Biochemist: The target is the large ribosomal subunit protein uL18 from Mycoplasmatota: MAKLSRNQARKAKNLKIRTKITGTAERPRLSVFRSHMNFSAQLIDDSKSITIVGITTAKKGSKEYHGNIKSAHELGLKFAKMIKEKNVSKIVFDRSGYLYHGRVKAFAEALRSEGIEF

The starting binder is a nanobody, numbered sequentially rather than by an antibody scheme: QVQLQESGGGLVQAGGSLRLSCAASGHSVSDYTMGWFRQAPGKEREFVGAINTYFRATSYADSVKDRFTISRDNAKNTVYLEMNNLKPEDTAVYYCAAADVSLFGATGPSFYDYWGQGTQVTVSS

The two are predicted to dock like this:
Amino acid sequence: MAKLSRNQARKAKNLKIRTKITGTAERPRLSVFRSHMNFSAQLIDDSKSITIVGITTAKKGSKEYHGNIKSAHELGLKFAKMIKEKNVSKIVFDRSGYLYHGRVKAFAEALRSEGIEF
Amino acid sequence: QVQLQESGGGLVQAGGSLRLSCAASGHSVSDYTMGWFRQAPGKEREFVGAINTYFRATSYADSVKDRFTISRDNAKNTVYLEMNNLKPEDTAVYYCAAADVSLFGATGPSFYDYWGQGTQVTVSS
């Protein structure tokens, strides 16, 4: 019985995580990032390793606060329009590391209100 | 305000290649989503492709995918459009444009705030 090296075990674990949540061109993966000041999202086609669309509240050189539910909801409404412009209506929501409440929930509910399925 | 100047256009035979340059001044190209658009006579400006440093991503219109490549040289504050396997349908005035770095993937010209004056690309059959 061959014993995996530490590096080989880590790579196997990473591959397992990737296969749990994956996106395609027809049903892309939605990935979110939340910081104290800002909220960001990307729609990703994992089969080609590309970002289809992305949006953020962050601006270079700005210290403006966008870490609230209202900002996340407004961003979600805008992002839904961008998603629909790409002829996408169904996504896979990637919750890795975030609970479904607060800003994440507000963003997701805005997407659903615009007809995005997940 | 960022100021943009395209160069590198010209006449090329079908199947040929050209590289367009977009030199920026006033601000760094890395502060924007940098896009390429084109406009054939009697048509509206159409999206060609874009590059964004925040998302570390590029995007291309389906009609140019796998033939065109966008790259950036921060030291020269310049964005490039490398066009290969050119077709007569690629004949147009090519524009460089800049938009807020916070948006990537939007393809409408109205999302872009700053524009160059354009460079003509003509592809003969």

How does it sit?

Structural biologist: Its CDR3 pairs backbone to backbone with the target strand at G54 and T56 and reaches helix residues M82 and K86. CDR2 lies against the same strand, while binder D31 and D100 form salt bridges with target loop residues K60 and K59. Every structure and outcome here is computed; none is measured.

Biochemist: The first candidate has Y54F and A57G in CDR2. Y54 hydrogen-bonds to target S40 and rests on T56 and A58; A57 grazes T51. Is it predicted to strengthen or weaken binding?

Structural biologist: Neither; predicted binding stays about the same, so the starting design remains the current lead. F54 keeps only T56, and G57 has no stable contact. The hydroxyl's bond to S40 seems dispensable.

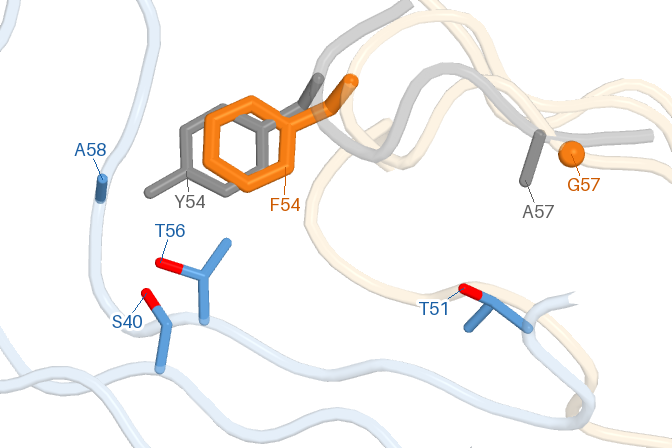
Y54F and A57G near target S40, T51, T56 and A58, with old side chains gray, new ones orange and target residues blue. In every panel, a dashed line is a polar contact in that particular model; the text follows the consensus of the predictions, so the two can differ.

Biochemist: Next come D31S in CDR1 and F104L in CDR3. D31 pairs with target K60; F104 touches T51 and bonds to G54 through its backbone. Can these edits be regarded as beneficial?

Structural biologist: Yes, the predicted benefit is large, and this becomes the current lead. S31 hydrogen-bonds to K60's backbone, while L104 keeps the old contacts and also nestles against G54. Binder V101, S102 and F111 gain contacts with I55, A58 and K78, respectively, though F55 leaves Q42. CDR3 may seat better, but neither edit can be credited alone.

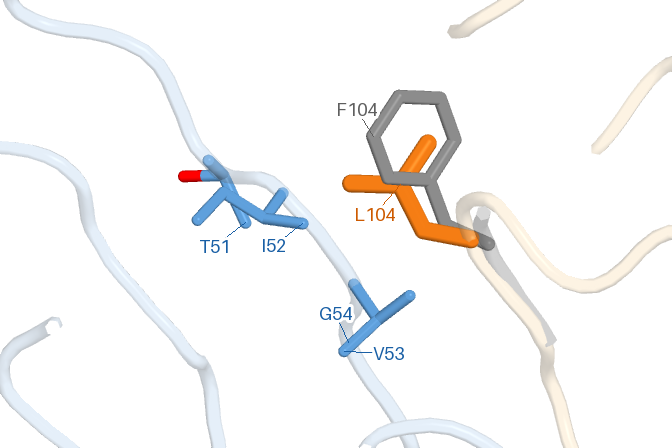
F104L beside target T51, I52, V53 and G54.

Biochemist: Now Y32H and F111L. Y32 brushes target K59, and F111 lies on helix residues K78, K81 and M82. Would this bind weaker than the current lead, or stronger?

Structural biologist: Stronger, the predictions say, so both edits carry forward. H32 settles against K59, L111 keeps the helix contacts, and binder D113 gains a salt bridge to K78. S31's bond to K60 and D100's salt bridge disappear. The smaller side chains may fit these surfaces more comfortably.

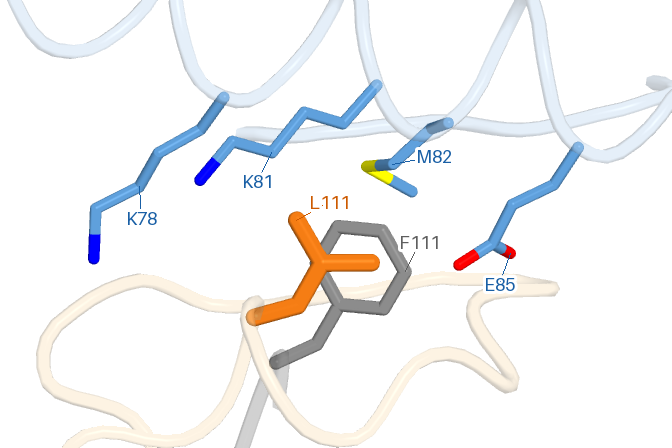
F111L beside target K78, K81, M82 and E85.

Biochemist: S102 hydrogen-bonds to the backbones of target T56 and A58, and L111 covers that helix patch. Estimate whether S102K with L111E improves, impairs or maintains binding.

Structural biologist: It likely impairs it severely; no reliable binding arrangement emerges. Lysine may be repelled by target K59 and K60, or glutamate may suit M82 poorly despite the neighboring lysines.

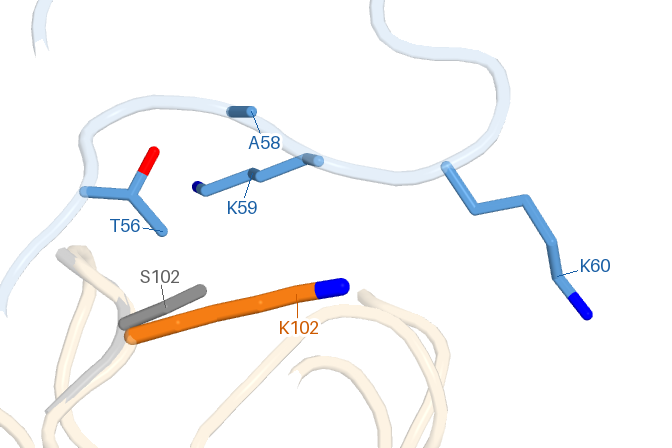
S102K near target T56, A58, K59 and K60.

Biochemist: What about T53R and G108R? T53 touches target K60, and G108's backbone bonds to E85. Is binding predicted to strengthen or weaken?

Structural biologist: It is predicted to weaken. R53 still touches K60, but R108 merely leans on E85 without the hydrogen bond. Binder G105 and A106 lose K86 and M82, suggesting that this stretch of CDR3 is dislodged. Positive charge beside K60 may also hurt.

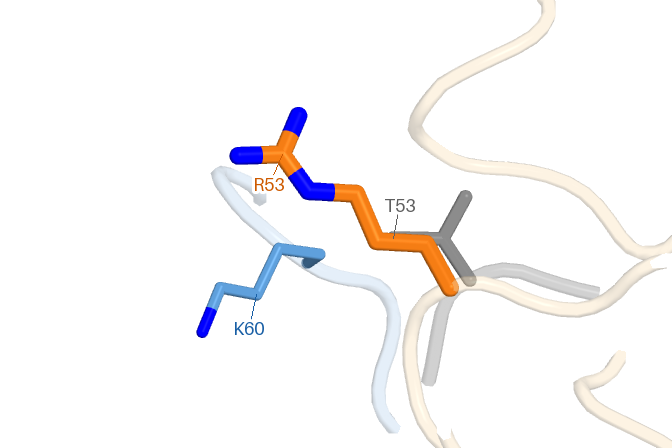
T53R beside target K60.

Biochemist: Take F55Y and A106Y. F55 rests on target G54, I55 and T56, and A106 on M82. Are these edits beneficial?

Structural biologist: Yes, they are predicted to be, and this is now the current lead. Y55 stays on T56 and hydrogen-bonds to I55's backbone, while Y106 spans M82 and E85. The added bond and broader helix coverage could each help, apparently outweighing the loss of D113's salt bridge.

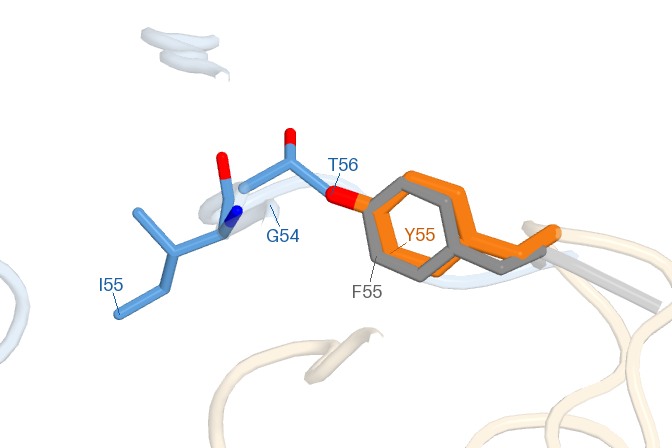
F55Y beside target G54, I55 and T56.

Biochemist: Then S30N and D100A. S30 skims target K60, and D100 now has a backbone hydrogen bond to K59. Weaker or stronger?

Structural biologist: Probably neither; predicted binding is roughly equal, and the current lead stays. N30 and A100 only graze those lysines, and binder V101 loses L75. The acid at position 100 appears to contribute little here.

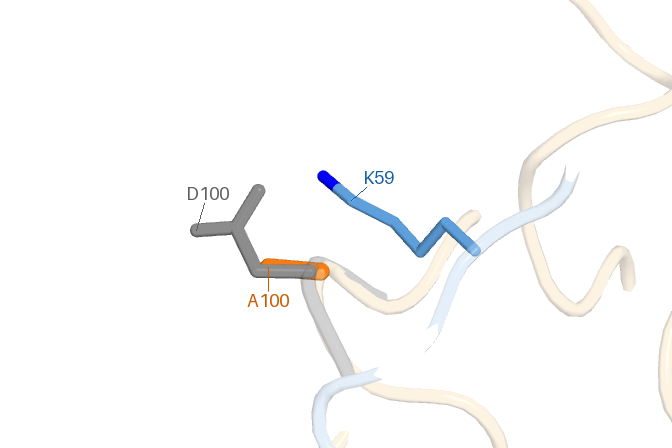
D100A beside target K59.

Biochemist: S31D and H32Y restore the starting CDR1. S31 now just brushes target K59 and K60, while H32 lies against K59. What is your estimate?

Structural biologist: Binding is predicted to suffer greatly. Neither replacement holds a lasting contact, and the binder shifts: V101 leaves L75, and T107 and G108 lose their backbone bonds to E85. CDR1 may therefore influence how CDR3 sits.

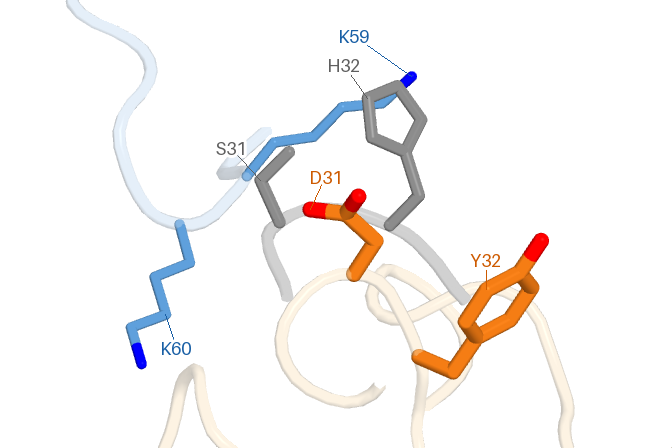
S31D and H32Y near target K59 and K60.

Biochemist: Consider L104Y and S110T. L104 touches target G54 and pairs with its backbone; S110 is marginally in contact with K81. Do they strengthen or weaken predicted binding?

Structural biologist: Neither, so the current lead stands. Y104 keeps the G54 contacts and adds T51 and V53, while T110 remains peripheral. Covering more of the strand brings no evident reward.

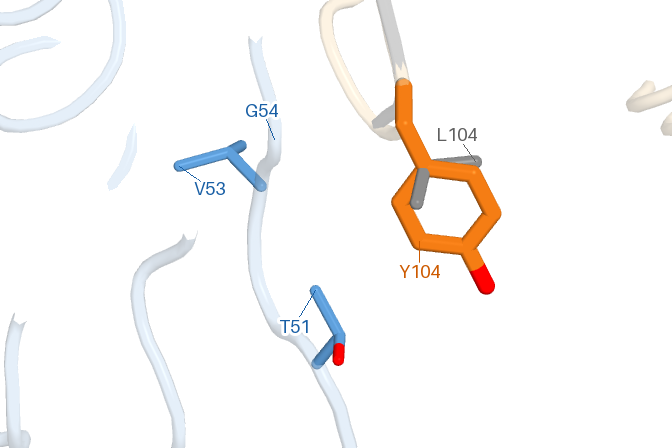
L104Y beside target T51, V53 and G54.

Biochemist: Now H32Y comes with Y106A. H32 meets target K59, and Y106 covers M82 and E85. Can this pair be regarded as beneficial?

Structural biologist: No, it is predicted to be highly detrimental, with no dependable placement of the binder. Alanine gives up the ring's helix coverage, and both candidates restoring Y32 fare badly. Yet an earlier lead carried Y32 and A106 together, so their cost seems to depend on the other edits present.

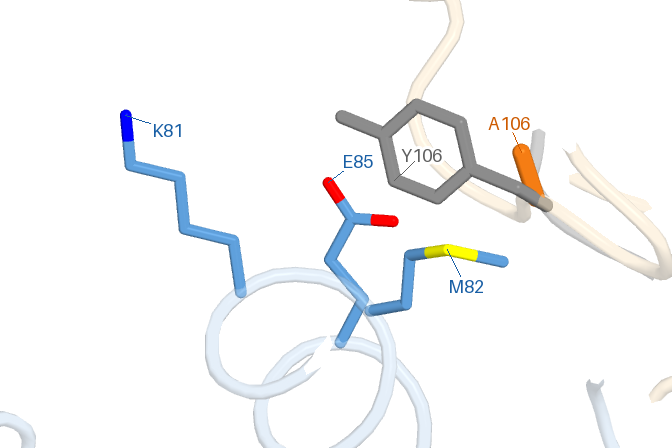
Y106A near target K81, M82 and E85.

Biochemist: And S30N with S102Q? S30 sits at the fringe of target K60, and S102 bonds to the backbones of T56 and A58. Weaker or stronger?

Structural biologist: Roughly equal in the predictions, so neither edit is kept. N30 remains marginal. Q102 preserves both bonds and lies against T56, while binder D100 trades its backbone bond to K59 for a salt bridge. There is evidently room for a longer neutral side chain, so length alone probably doesn't explain the S102K and L111E result.

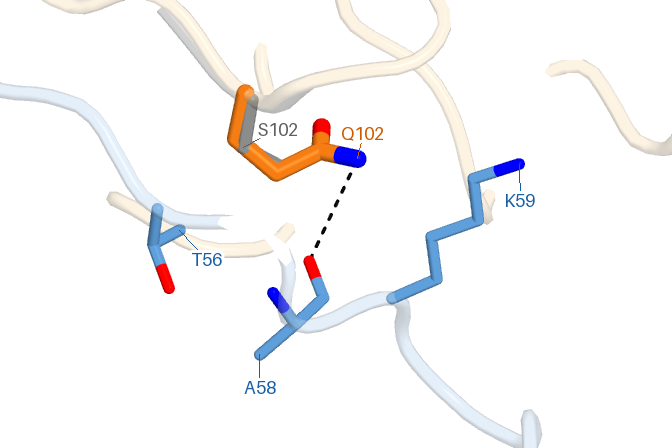
S102Q beside target T56, A58 and K59.

Biochemist: V101 touches target I55 and L75, and T107 hydrogen-bonds to E85 through both backbone and side chain. Would V101A with T107S improve, impair or maintain binding?

Structural biologist: It likely impairs it. S107 keeps both bonds, but A101 reaches only I55. Reduced hydrophobic packing is a plausible cause, although the D100A candidate loses L75 without penalty, and threonine's methyl group could matter too.

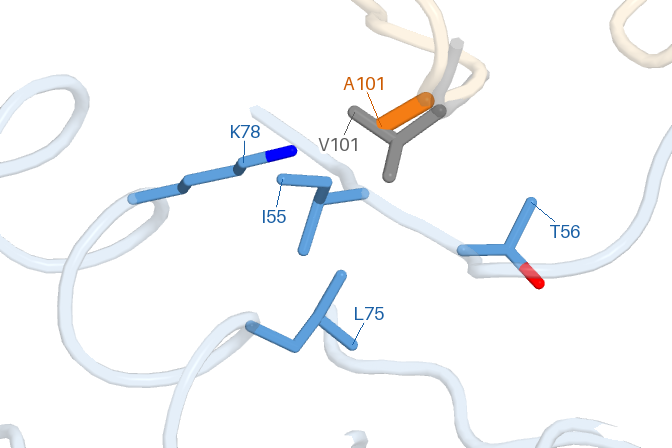
V101A near target I55, T56, L75 and K78.

Biochemist: Next are L104N and S110G, where leucine sits against target G54 and serine grazes K81. Is binding predicted to strengthen or weaken?

Structural biologist: It is predicted to stay about the same, leaving the current lead in place. N104 retains the packing and backbone bond with G54, G110 stays marginal, and binder V101 gains K78. With leucine, tyrosine and asparagine faring alike, position 104 seems to work mainly through its backbone.

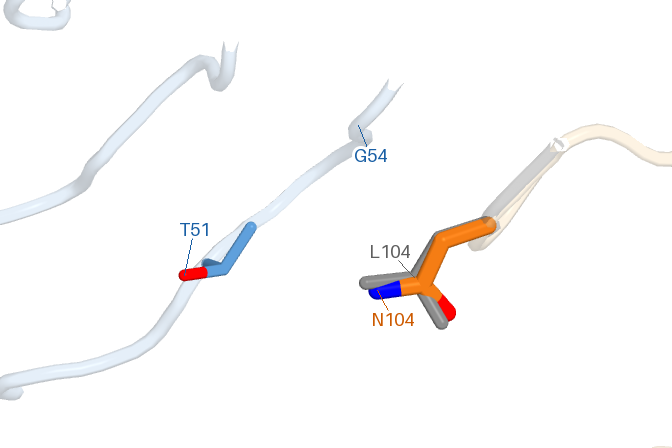
L104N beside target T51 and G54.

Biochemist: What of L103F and G108L? L103 bridges target I55 and M82, and G108 has its backbone bond to E85. Are they beneficial?

Structural biologist: No, they are predicted to be detrimental. F103 keeps both partners, but binder L104 no longer packs against G54. L108, like the arginine before it, touches E85 without the hydrogen bond. This turn may need glycine's flexibility, or the new ring may crowd the strand.

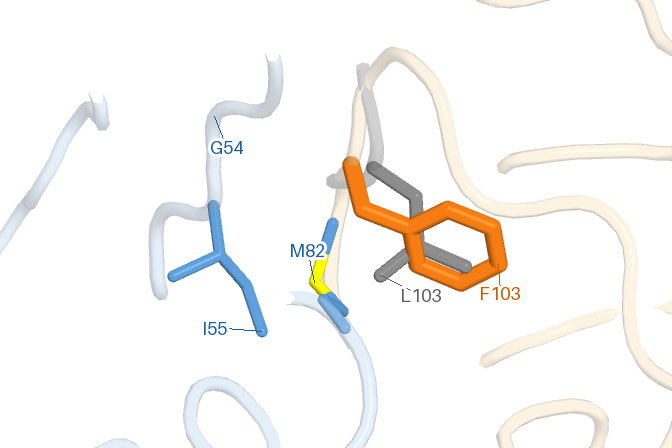
L103F beside target G54, I55 and M82.

Biochemist: Then Y54E and G108P. Y54 rests on target T56 and A58, and G108 bonds to E85. Would this bind weaker or stronger?

Structural biologist: Far weaker, most likely; the modelling finds no convincing complex. Proline lacks a backbone NH to donate and restricts the loop, while glutamate replaces a packing ring with a charge. Either could be responsible.

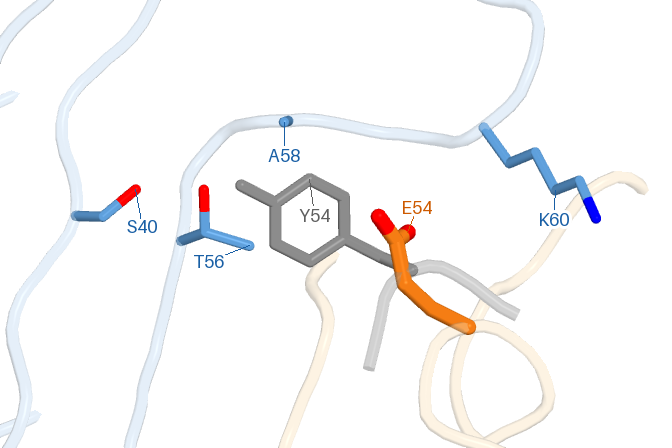
Y54E near target S40, T56, A58 and K60.

Biochemist: Which design comes out best overall?

Structural biologist: The lead carrying D31S, Y32H, F55Y, F104L, A106Y and F111L. It has a confidently modelled interface and is predicted to bind far better than the start: QVQLQESGGGLVQAGGSLRLSCAASGHSVSSHTMGWFRQAPGKEREFVGAINTYYRATSYADSVKDRFTISRDNAKNTVYLEMNNLKPEDTAVYYCAAADVSLLGYTGPSLYDYWGQGTQVTVSS

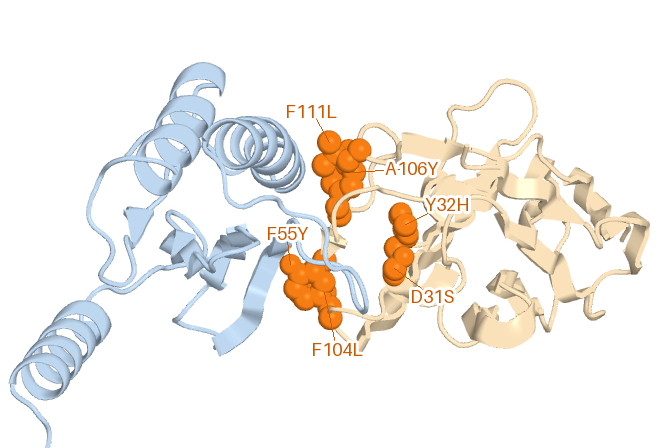
The final complex, with the target pale blue, the binder pale orange and side chains that differ from the start as orange spheres.

Biochemist: So what does this target want from a binder?

Structural biologist: The predictions favor a CDR3 that joins the target strand to the neighboring helix. Binder positions 102 and 104 supply backbone bonds to T56 and G54 and accept several neutral side chains. Aliphatic V101, L103 and L111 cover target I55, L75, M82 and the helix lysines. Y106 lies over M82 and E85, while G105, T107 and G108 hydrogen-bond to K86 and E85. Outside CDR3, the favored set is S31 and H32 near K59, an aromatic ring at 54, and Y55 bonding to the strand. Positions 30, 100 and 110 look tolerant.

Because the edits come in pairs, individual blame is uncertain. Still, the predictions disfavor replacing G108, restoring Y32, shrinking V101 or Y106, enlarging L103, and introducing charge at 53, 54, 102 or 111. Despite the target's many lysines, close packing and backbone hydrogen bonds appear to matter more than salt bridges.